Student: The target is an NTP pyrophosphohydrolase MazG-like domain-containing protein from unclassified Candidatus Altiarchaeales.

Target sequence: MPSLSETQKQVEGYDKKHGWDEDKPSHIVLHMSEELGEISRRILRNEGYKKEDFDPKELGMELTDLLYLTLKLANSFDIRLEDEWNKMWERYKTKTNRS

Starting minibinder: SERDYRRLDRELERLASAVRSGAVSAREAERRARRAQRRLDRLIARDGPAHSHAVRKLLKRIGYVEELAAKL

This is the structural model for those sequences.
């Protein structure tokens, strides 16, 4: 399984290959909002009256689209998500041990 | 300009639904997926790198249709 750092490199490499490494952060965030809307629509359909047309693989595609854009946004600001992930869990661990 | 990409996306979503329901055969699904790929290639050639997200989504949807067809 690729690490967060390896996955960020995959996205960076794919964007460079296709000339997509100059996309503006504001446009990346706009597309993240669009993907979240698509996820919401699929979840509401699955919980509503239209269950029969739900395929988890389609939700998986929307989730990975959102993940891709998250990694791409991190790349545009040179943010190392694996470091931020580790810091986040260290903070939770400290707070949990206090309570 | 993003309208052409959105139209193709909706067509592919409808195609996937039709394949899942059995309304479209595996062979026809494969043919339509190839045609969608050619149409996407023409849009990329026309527009350059301007629609990175739409292009990537369409590549995934075409692959999904091909995957559905292969299960049959």

Tutor: All structures and changes in binding here are predictions, not measurements.

Student: What comes of swapping the binder's arginine 6 to glutamate?

Tutor: The mutant ranks about the same. Neither side chain, on the first helix, makes steady contact with the target, which probably explains why the charge can flip.

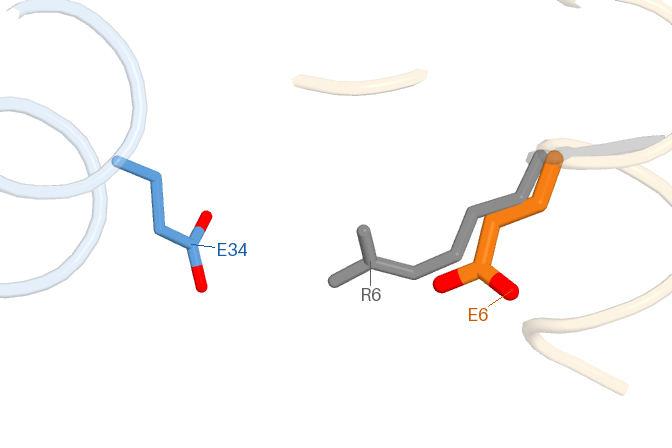
Arginine 6 to glutamate near target Glu34, with the old side chain gray, the new one orange and target residues blue. Dashes in these pictures mark polar contacts in a single prediction; some don't hold up in repeat predictions, and the text doesn't count them.

Student: And serine 17 to threonine with arginine 61 to leucine?

Tutor: No real change. Position 17, on the first helix, loses its hydrogen bond to target Asp53. Position 61, on the third, gives up a salt bridge to target Glu62 but escapes the like charge of target Arg42, so those effects may offset.

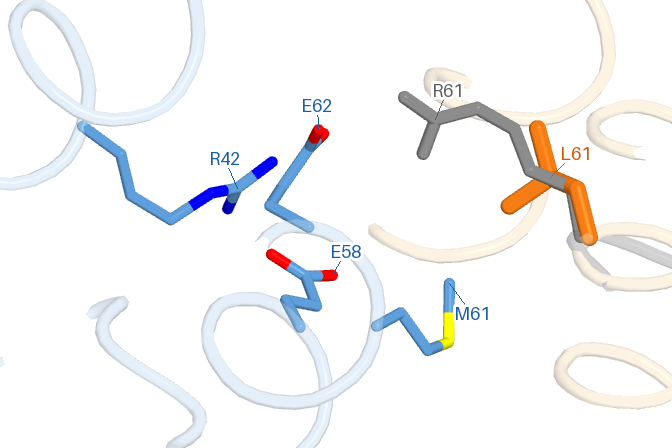
Arginine 61 to leucine, with target Arg42, Glu58, Met61 and Glu62.

Student: What about lysine 71 to glutamine, on the third helix?

Tutor: It ranks level with the start. Glutamine removes a positive charge near target Lys57 and only grazes that residue, so any repulsion there seems minor.

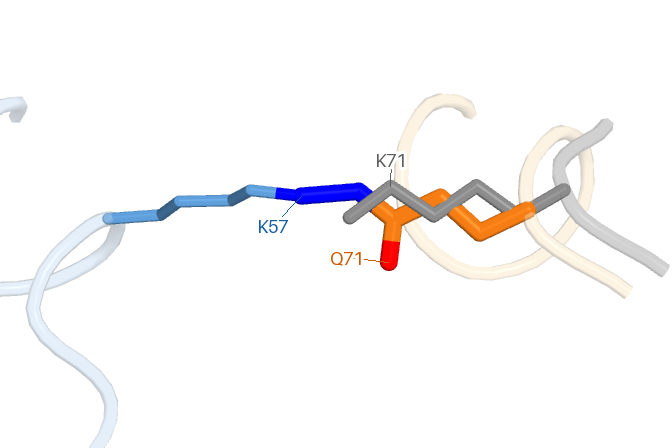
Lysine 71 to glutamine beside target Lys57.

Student: Tyrosine 64 to arginine, plus lysine 71 to tyrosine?

Tutor: That ranks worse. Binder Tyr64 hydrogen-bonds to target Asp55 and lies against it, Lys57, Glu58 and Met61. Arginine forms salt bridges with the acids, but packs less widely and brings positive charge near target Lys57. Tyr71 finds no lasting contact. Either swap could be responsible.

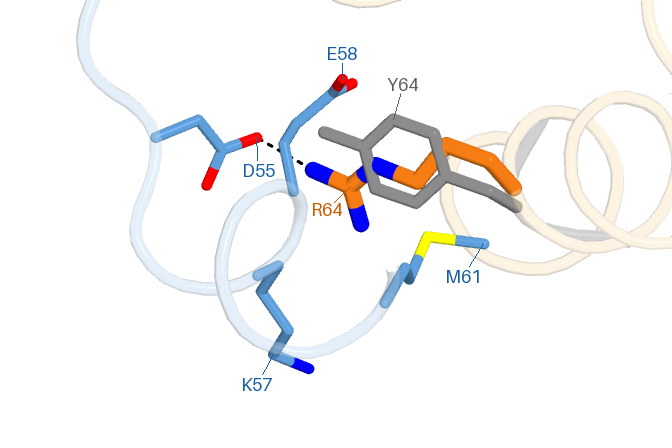
Tyrosine 64 to arginine among target Asp55, Lys57, Glu58 and Met61.

Student: How do glutamate 13 to threonine and arginine 61 to methionine fare?

Tutor: The ranking holds steady. Binder Glu13, on the first helix, had salt bridges to target Arg41 and Arg42, though it sat near the like-charged Glu58. Neither new residue keeps a steady contact, suggesting the old pairings add little overall.

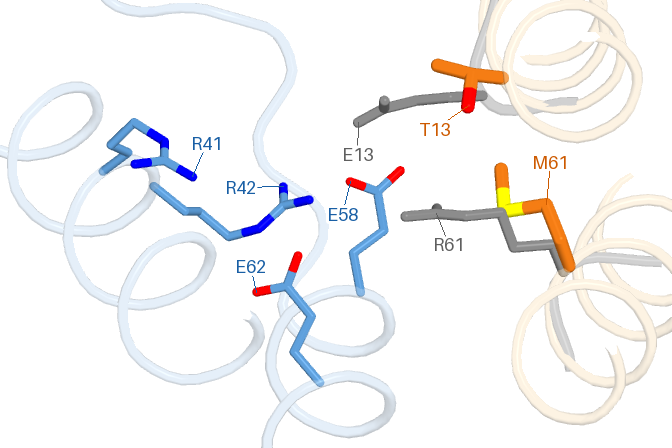
Glutamate 13 to threonine and arginine 61 to methionine, with target Arg41, Arg42, Glu58 and Glu62.

Student: And lysine 71 to tyrosine alone?

Tutor: It ranks far worse, and the binder cannot be placed reliably on the target. Lysine's position near target Lys57 doesn't explain this, since glutamine was tolerated. Bulk might matter, yet the earlier double mutant carried this tyrosine and suffered less.

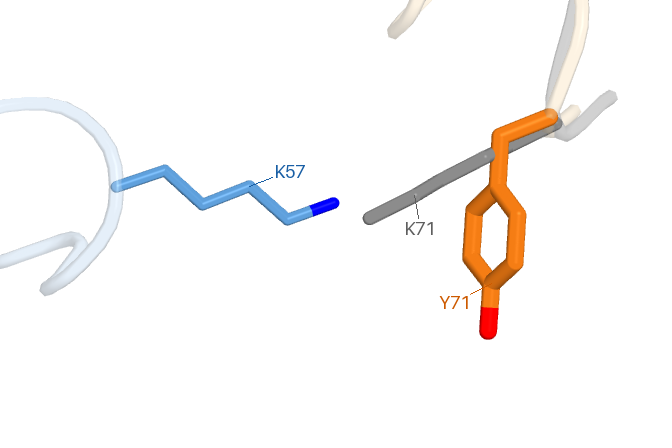
Lysine 71 to tyrosine, overlaid on the earlier design's pose beside target Lys57.

Student: What about arginine 61 to serine with tyrosine 64 to leucine?

Tutor: This pair ranks worse. Ser61 has no stable contact, while Leu64 still touches target Glu58 and Met61 but loses Asp55 and Lys57. I suspect the missing ring and hydroxyl, though neither swap is isolated.

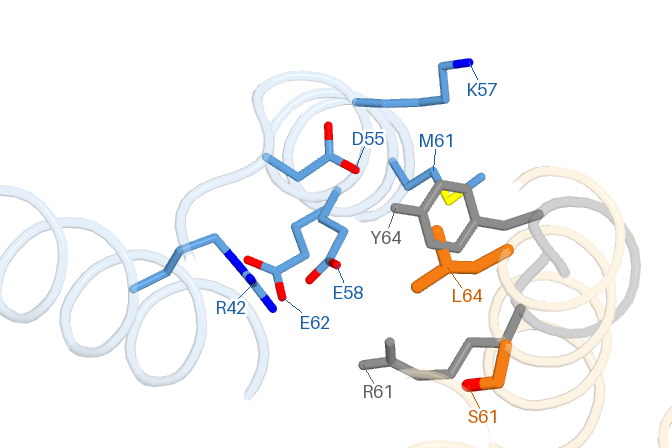
Tyrosine 64 to leucine and arginine 61 to serine, with target Arg42, Asp55, Lys57, Glu58, Met61 and Glu62.

Student: Glutamate 13 to tyrosine and arginine 61 to tryptophan?

Tutor: Neither better nor worse. Tyr13 hydrogen-bonds to target Arg45, and Trp61 rests on target Glu58 and Met61. These contacts may merely make up for the lost salt bridges.

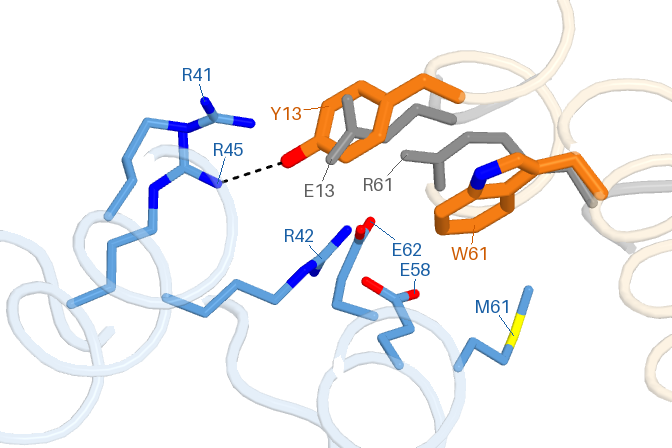
Glutamate 13 to tyrosine and arginine 61 to tryptophan, with target Arg41, Arg42, Arg45, Glu58, Met61 and Glu62.

Student: What does aspartate 9 to lysine do?

Tutor: It ranks better and becomes the current lead. The aspartate, on the first helix, had no steady partner, whereas lysine reaches target Glu38 for a salt bridge. A positive charge plausibly suits this acidic surface, although other contacts shift too.

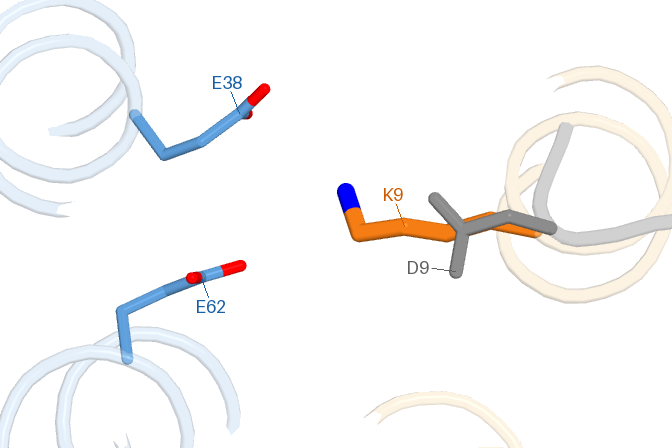
Aspartate 9 to lysine near target Glu38 and Glu62.

Student: On that lead, arginine 56 to alanine with tyrosine 64 to arginine?

Tutor: The mutant ranks far worse. Binder Arg56, on the third helix, lies against target Tyr14, Trp20 and Tyr68, and alanine keeps only Trp20. Arg64 again trades some packing for salt bridges. Lost packing at both sites is a likely cause, but their shares are unknown.

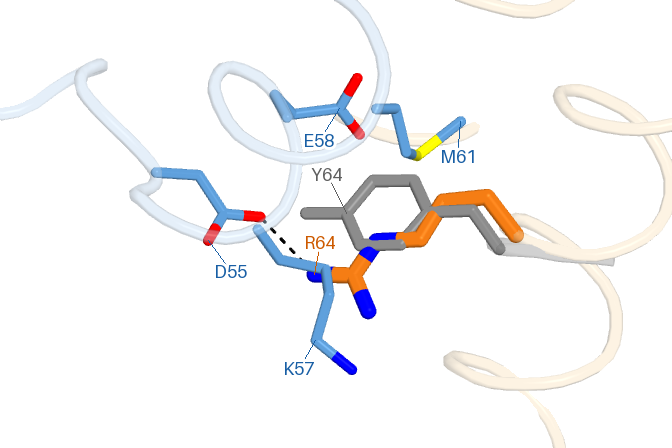
Tyrosine 64 to arginine, with target Asp55, Lys57, Glu58 and Met61.

Student: Histidine 53 to serine with arginine 61 to aspartate?

Tutor: Worse than the current lead. Binder His53, on the third helix, touches target His31 and Leu69 and hydrogen-bonds to Glu35; the smaller serine reaches only His31. Asp61 forfeits salt bridges to target Glu58 and Glu62 and puts an acid near them. Either could hurt.

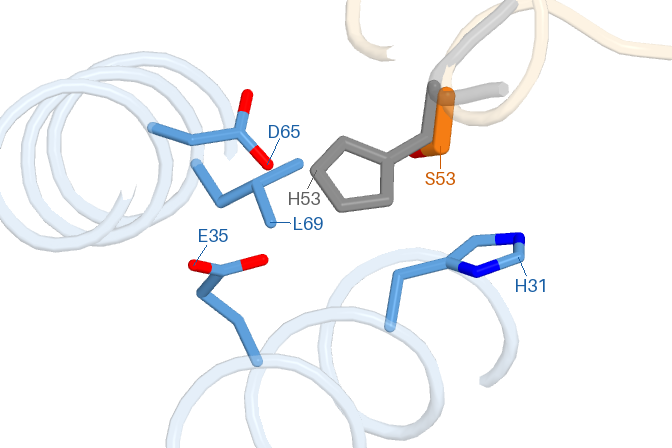
Histidine 53 to serine, with target His31, Glu35, Asp65 and Leu69.

Student: And lysine 60 to asparagine, on the same helix?

Tutor: This one ranks better and takes over as the current lead, keeping Lys9. Asparagine still rests on target Met61 but drops lysine's hydrogen bonds to that residue's backbone and Thr64, and its salt bridge to Asp65. Binder Arg61 now pairs with Asp65 instead. A neutral residue may ease crowding of positive charges, but the contacts don't clearly explain the gain.

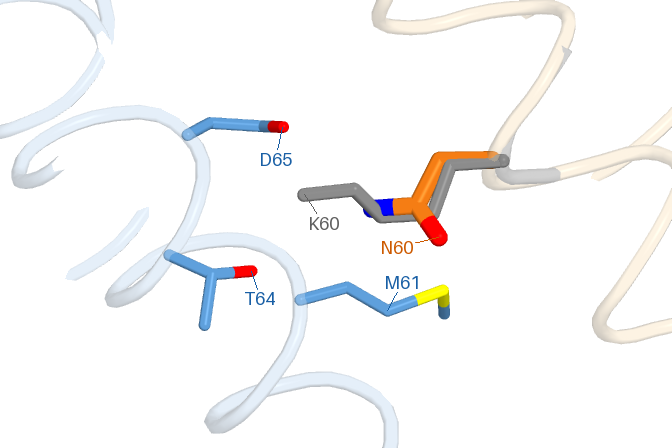
Lysine 60 to asparagine, with target Met61, Thr64 and Asp65.

Student: What happens with histidine 53 to asparagine?

Tutor: The ranking barely moves. Asparagine loses contact with target Glu35 but still packs against His31 and Leu69, hinting that this packing matters more than the hydrogen bond.

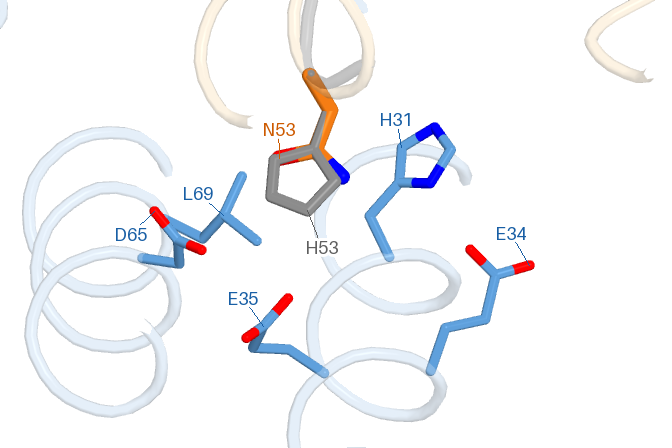
Histidine 53 to asparagine, with target His31, Glu34, Glu35, Asp65 and Leu69.

Student: Arginine 61 to phenylalanine?

Tutor: It ties with the current lead, roughly. The ring lies on target Glu58 and Met61, apparently compensating for lost salt bridges to Glu62 and Asp65. Binder Lys9 also loses its pairing with target Glu38, at no evident cost.

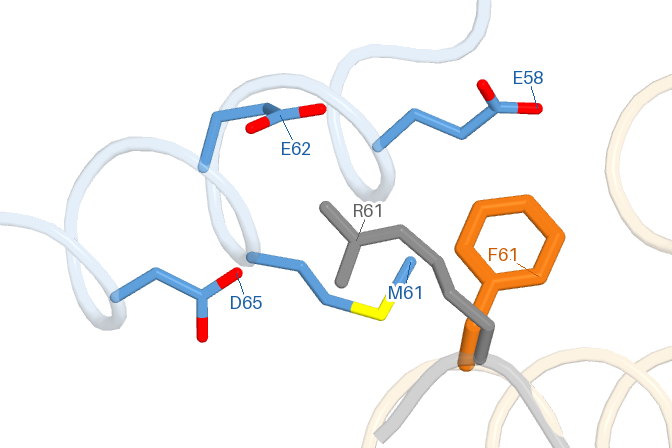
Arginine 61 to phenylalanine, with target Glu58, Met61, Glu62 and Asp65.

Student: Glutamate 13 to aspartate together with asparagine 60 to glutamine?

Tutor: They rank better, and both enter the current lead. The longer Gln60 stays against target Met61 and adds hydrogen bonds to its backbone, Thr64 and Asp65, all without a charge. Asp13 loses the bridges to target Arg41 and Arg42 and sits near Glu58 instead of Glu38 and Glu62. Lys9's bridge goes too. Glutamine looks the likelier contributor, but neither swap appears alone.

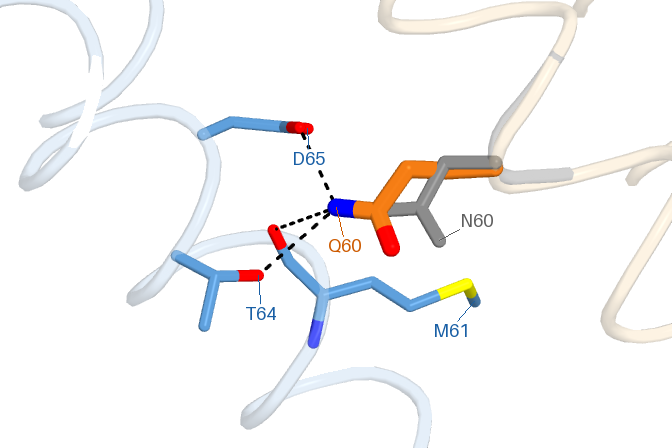
Asparagine 60 to glutamine, with target Met61, Thr64 and Asp65.

Student: And the binder's lysine 57 to aspartate?

Tutor: That ranks far worse, leaving no trustworthy binding arrangement. This third-helix lysine forms a salt bridge with target Glu35. Aspartate would face that acid, and nearby Asp65, with a like charge, so repulsion is a reasonable inference.

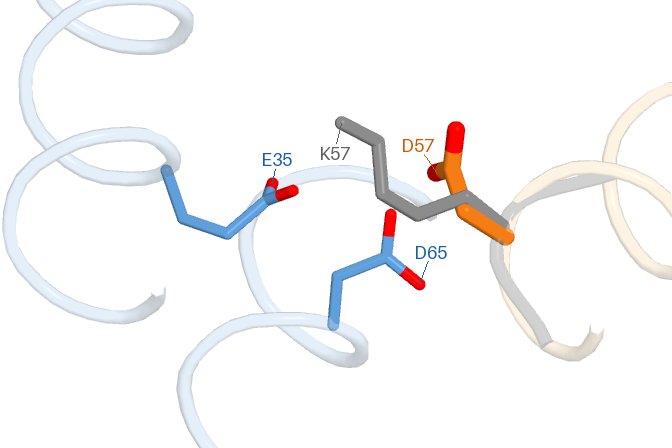
Lysine 57 to aspartate, overlaid on the earlier design's pose near target Glu35 and Asp65.

Student: Which design is best overall?

Tutor: The one carrying Lys9, Asp13 and Gln60. It ranks far better than the start, with a confidently predicted interface.

Final sequence: SERDYRRLKRELDRLASAVRSGAVSAREAERRARRAQRRLDRLIARDGPAHSHAVRKLLQRIGYVEELAAKL

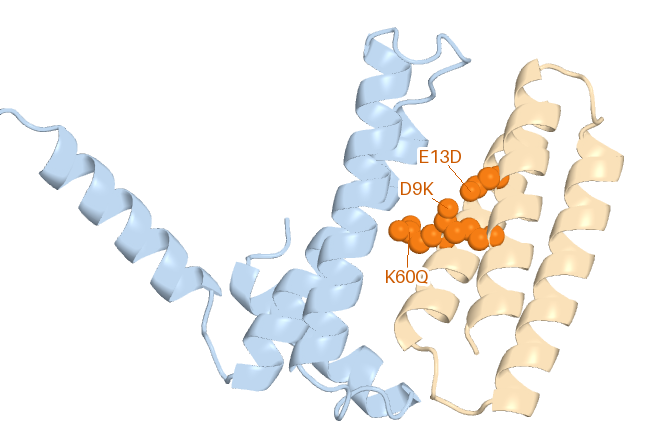
The final complex, target pale blue and binder pale orange, with side chains that differ from the start as orange spheres.

Student: So what does this target want from a binder?

Tutor: The predictions favor an interface carried by the binder's third helix. Position 60 does best with neutral amides, the top design using glutamine to reach target Met61, Thr64 and Asp65. Keep Lys57 opposite target Glu35, and give position 53 enough size to touch target His31 and Leu69. Arg56's long side chain against the target's aromatics and Tyr64's ring over target Asp55, Lys57, Glu58 and Met61 also seem worth keeping, though the evidence comes from paired swaps.

On the first helix, lysine is preferred to aspartate at 9, even though its salt bridge doesn't persist. Position 13 is permissive, and 61 accepts arginine or sizeable hydrophobic residues. Avoid aspartate at 57 and tyrosine at 71, and be wary of shrinking 53 or 56, replacing Tyr64, or putting serine or aspartate at 61.